User: The target is an HxlR family transcriptional regulator from Bacteroidota: MEEKVQTLTEKCSKTILSVHDAMDILNGRWKITIIGALFLGKMRFTDLLREINGISGKMLSRELKDLEINQLVTRTILNTQPIGVEYELTEYGRTLENVLKALSAWGTDHRKRITGK

The starting minibinder is: MTLEELVERIPNPTDRERGRRILENYEAGALTAEESLALYEELAKQADPETAARIKPVIARMEELVRREAEANQ

Where do they meet?

Model: The target site spans helical residues F45, T46, L49, G57, K58 and S61, strand residues R75, I77, G84, V85 and Y87, and the N79 to I83 loop. Binder helix 2 meets that loop through R18, R21, I22 and N25. In the binder's following loop, G29 reaches target S61, while A30 and L31 cover a patch formed by F45, I77 and V85. From helix 3, E35 pairs with target R75 and L39 rests against N79. All structures and binding outcomes here are computed predictions, with no experimental measurement behind them.

User: What does T14->H do to the binder?

Model: This candidate is predicted to bind far worse. T14 only grazes target Q81, yet with histidine the binder has no reliable placement. That faint contact does not explain the loss.

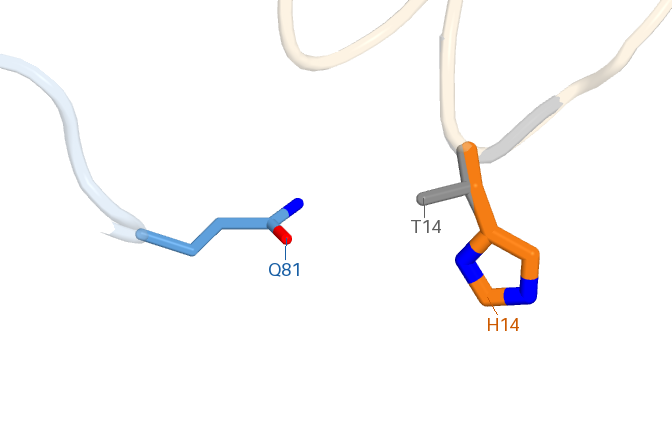
T14->H overlaid on the earlier pose near Q81, with the old side chain gray, the new one orange and target residues blue. Dashes in these pictures mark polar contacts in a single prediction; the discussion ignores those that don't recur across predictions.

User: And S36->A?

Model: Predicted binding is greatly improved, and this becomes the parent sequence, the base for further mutations. Neither residue keeps a contact with the target. Alanine favors helices and may stabilize helix 3, though that is an inference.

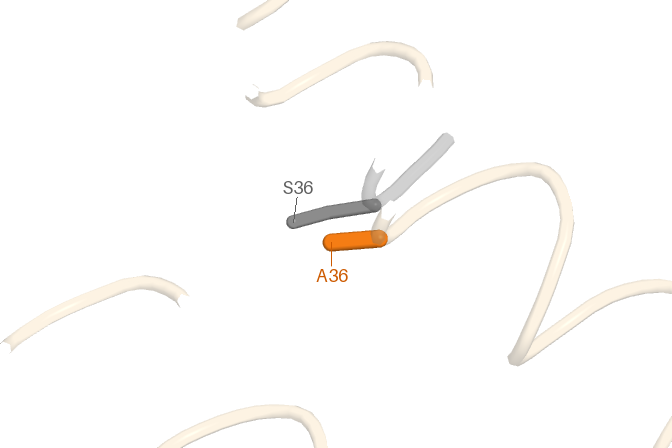
S36->A, with no target residue near enough to draw.

User: What about E42->S?

Model: Predicted binding is essentially unchanged, so the parent sequence keeps E42. Either side chain merely brushes target N79 from helix 3, suggesting that the charge matters little.

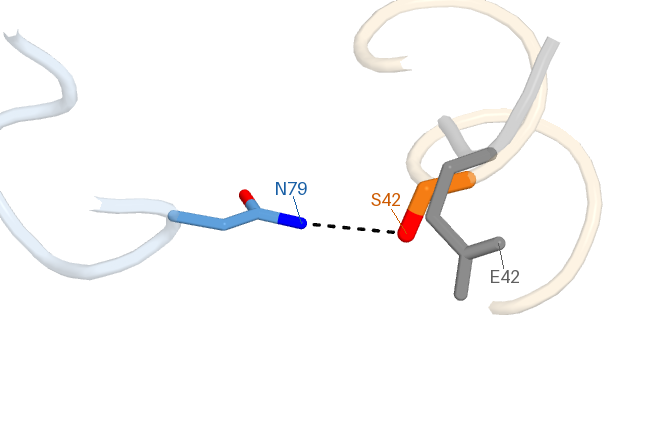
E42->S beside target N79.

User: How does R21->Q fare?

Model: It is a better predicted binder and becomes the parent sequence. R21 lies against target P82. Glutamine keeps that contact, touches I83 and hydrogen bonds to the I83 backbone, which may anchor helix 2 to the target loop.

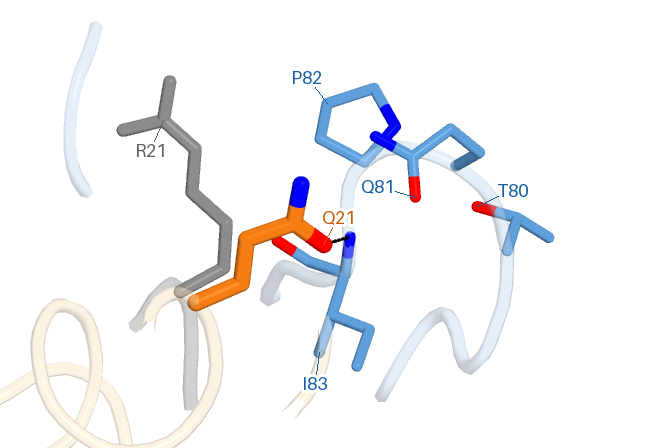
R21->Q with target T80, Q81, P82 and I83.

User: What happens with Q21->E?

Model: It is predicted to bind about equally well, and Q21 stays. Glutamate gives up the packing against target I83 but retains the backbone hydrogen bond and the P82 contact, so those appear to matter more.

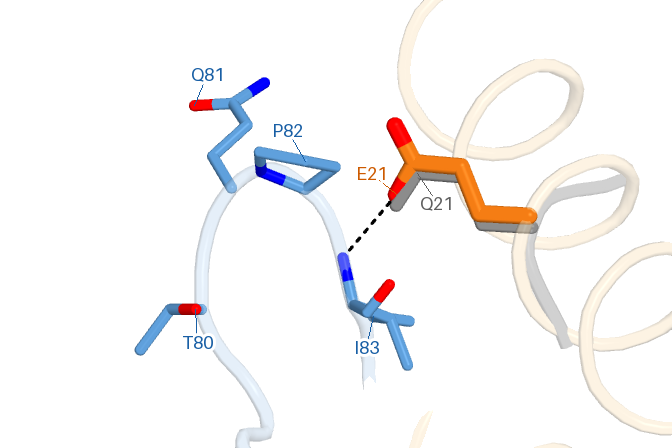
Q21->E with target T80, Q81, P82 and I83.

User: And Q21->L?

Model: Predicted binding is reduced. Leucine still meets target P82, but its side chain cannot hydrogen bond to I83. Nearby, binder R18 loses hydrogen bonds to target N79 and the T80 backbone, and binder N25 loses its bond to the I83 backbone. Position 21 seems to support its polar neighbors.

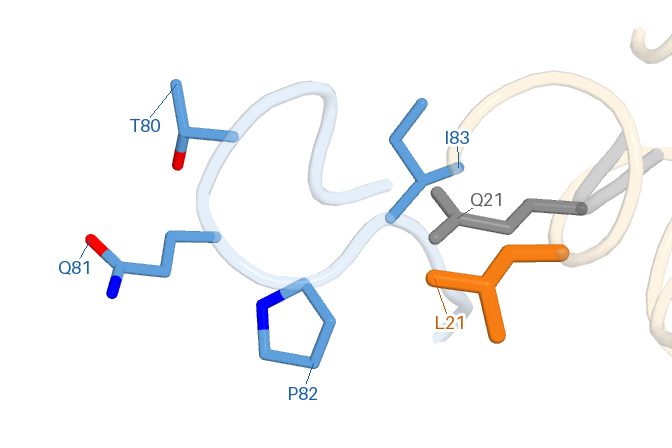
Q21->L with target T80, Q81, P82 and I83.

User: What does A30->L do?

Model: It makes a much poorer predicted binder. A30 sits against target F45 and V85 while its backbone hydrogen bonds to R75. With leucine, no dependable complex emerges, probably because the larger side chain does not fit there.

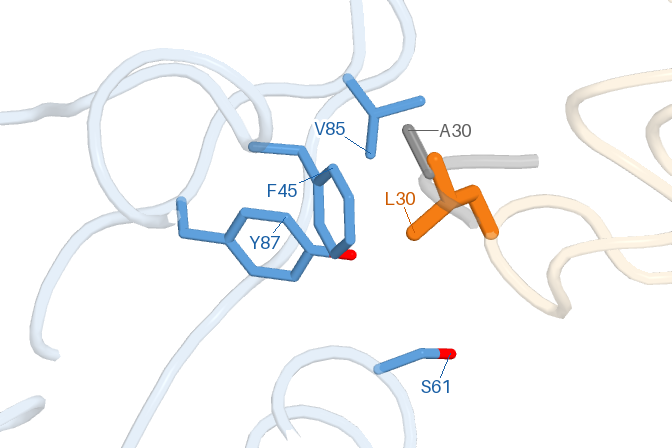
A30->L among target F45, S61, V85 and Y87.

User: How about R18->I?

Model: Predicted binding is sharply reduced. R18 lies against target I83 and hydrogen bonds to the N79 side chain and the backbone of N79 and T80. Isoleucine's side chain cannot make such bonds, which may be why the binder's position becomes uncertain.

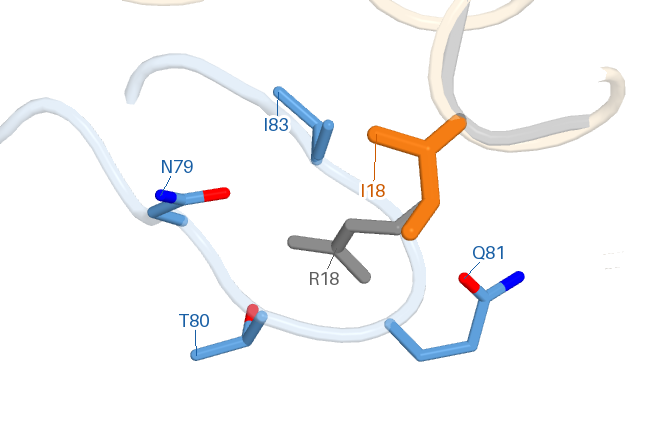
R18->I overlaid on the earlier pose, with target N79, T80, Q81 and I83.

User: And N25->V?

Model: This candidate is predicted to bind much worse. N25 hydrogen bonds to the backbone of target I83, whereas valine only skims I83 and V85. The target backbone is presumably left without a polar partner.

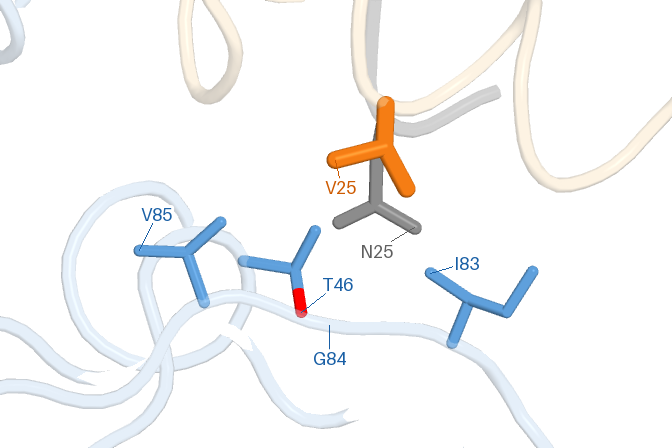
N25->V with target T46, I83, G84 and V85.

User: What comes of L31->T?

Model: The result is a far poorer predicted binder. L31 covers target I77 and V85, and with threonine the binder cannot be placed reliably. A shorter, more polar side chain likely suits this hydrophobic strand surface badly.

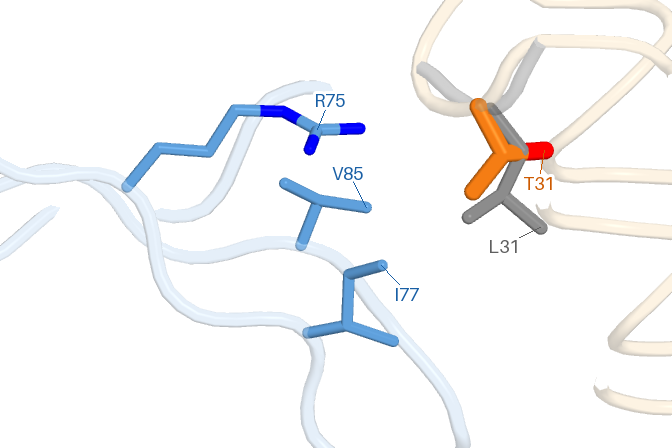
L31->T overlaid on the earlier pose, with target R75, I77 and V85.

User: What about E35->V?

Model: Predicted binding is greatly reduced. E35 forms a salt bridge with target R75 and leans on I77. Valine has neither the charge nor the reach, a plausible reason why no convincing bound arrangement appears.

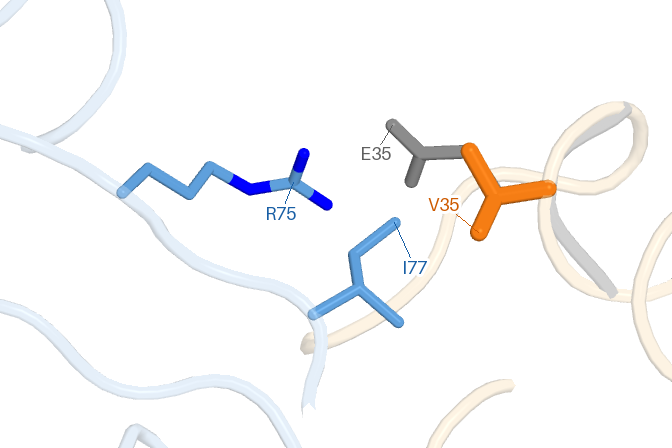
E35->V overlaid on the earlier pose, with target R75 and I77.

User: How does N25->S fare?

Model: It is predicted to bind far worse. The hydrogen bond to the target's I83 backbone gives way to a glancing contact with G84. Serine is polar but apparently too short to replace asparagine.

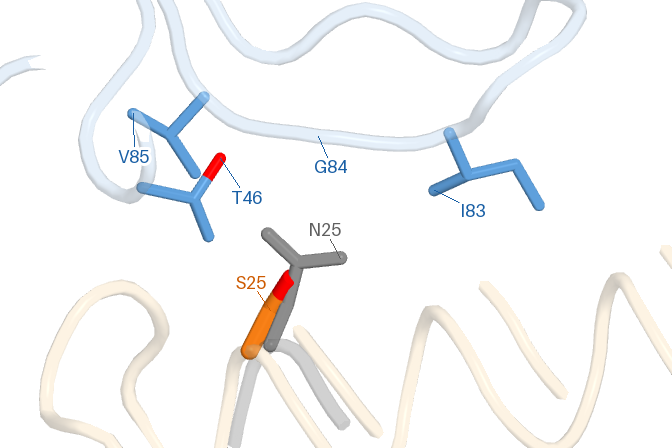
N25->S with target T46, I83, G84 and V85.

User: And A28->L?

Model: Predicted binding is improved, and the mutation joins the parent sequence. At the end of helix 2, A28 hardly reaches target F45, L49 and G57. Leucine settles against L49, probably burying more hydrophobic surface.

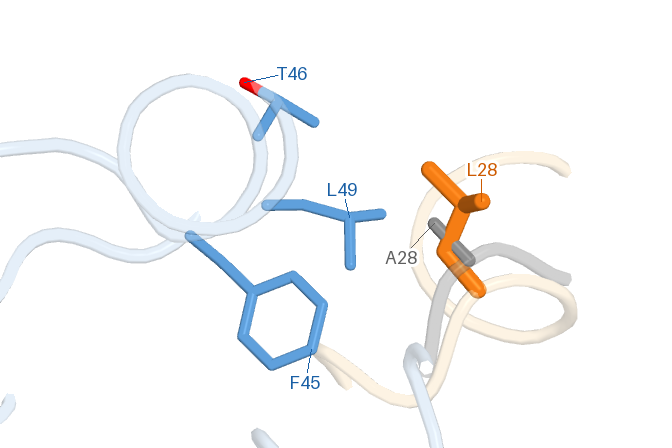
A28->L with target F45, T46 and L49.

User: What does L28->V do?

Model: It leaves predicted binding about level, so L28 stays. Valine rests on target F45 instead of L49, suggesting that either hydrophobic contact serves.

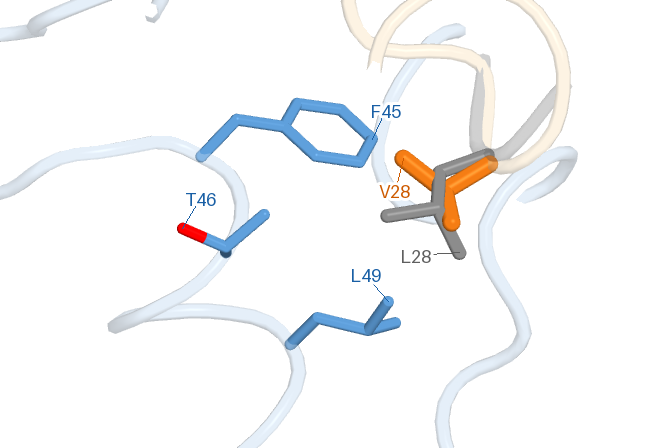
L28->V with target F45, T46 and L49.

User: How about I22->M?

Model: This is a comparable predicted binder, and the parent sequence keeps I22. Both hydrophobic side chains lie against target I83. Binder Q21 also gains packing against I83 in this candidate, without evident benefit.

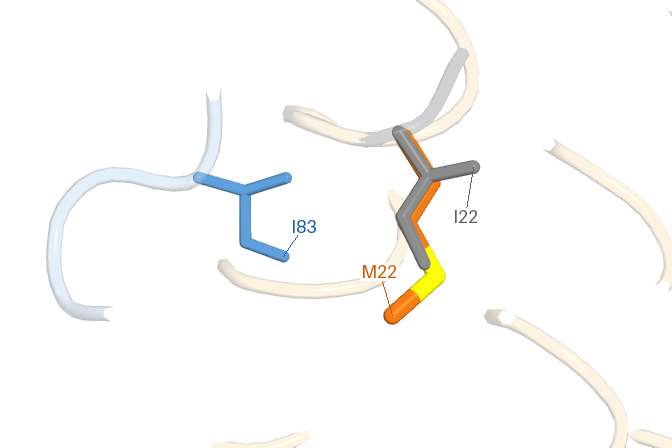
I22->M beside target I83.

User: And L31->M?

Model: Predicted binding is much the same, so L31 remains. Methionine keeps the contact with target V85 and trades I77 for G84. Unlike threonine, it seems long and nonpolar enough to cover the strand.

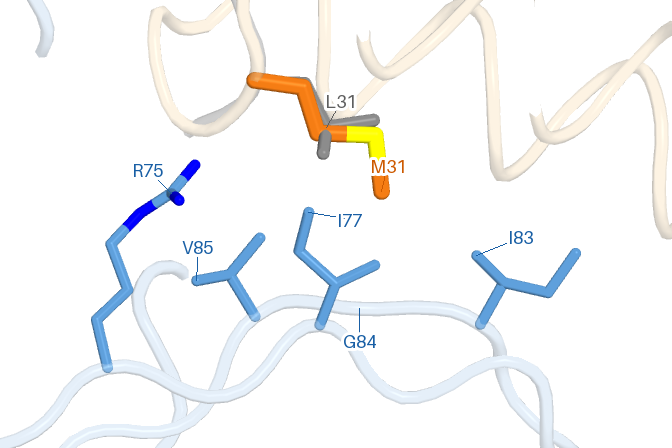
L31->M with target R75, I77, I83, G84 and V85.

User: What happens with N25->D?

Model: The candidate is predicted to bind much worse. Aspartate hydrogen bonds to the backbone of target V85 instead of I83. Binder L28 gains contact with target F45, while binder Q21 comes away from P82. Aspartate lacks asparagine's hydrogen bond donor and brings a charge into the interface, and either could be responsible.

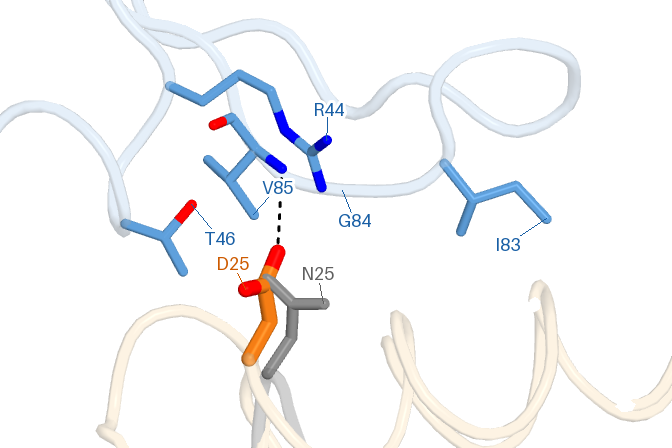
N25->D with target R44, T46, I83, G84 and V85.

User: Which design is best overall?

Model: The one carrying S36->A, R21->Q and A28->L, which is predicted to bind far better than the start and has a confidently modelled interface: MTLEELVERIPNPTDRERGRQILENYELGALTAEEALALYEELAKQADPETAARIKPVIARMEELVRREAEANQ

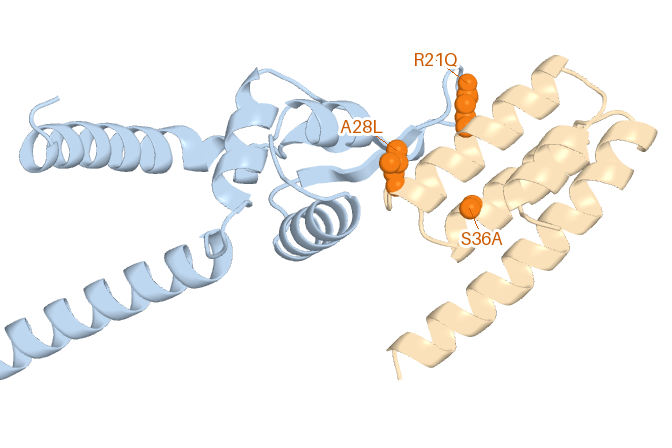
The final complex, with the target pale blue, the binder pale orange and the side chains changed from the start as orange spheres.

User: What does this target want from a binder?

Model: The predictions favor hydrogen bonding to the backbone of the target's N79 to I83 loop, through arginine at binder position 18, glutamine or glutamate at 21, and asparagine at 25. Glutamate at 35 supplies a partner for target R75.

They also favor hydrophobic side chains sized to their surroundings: isoleucine or methionine at 22 against target I83, leucine or valine at 28 against L49 or F45, a small alanine at 30, and leucine or methionine at 31 over V85. Alanine is preferred to serine at 36, despite making no lasting contact.

The changes to avoid, by these predictions, are nonpolar replacements at 18, 21 or 35, valine, serine or aspartate at 25, a bulky residue like leucine at 30, threonine at 31, and histidine at 14.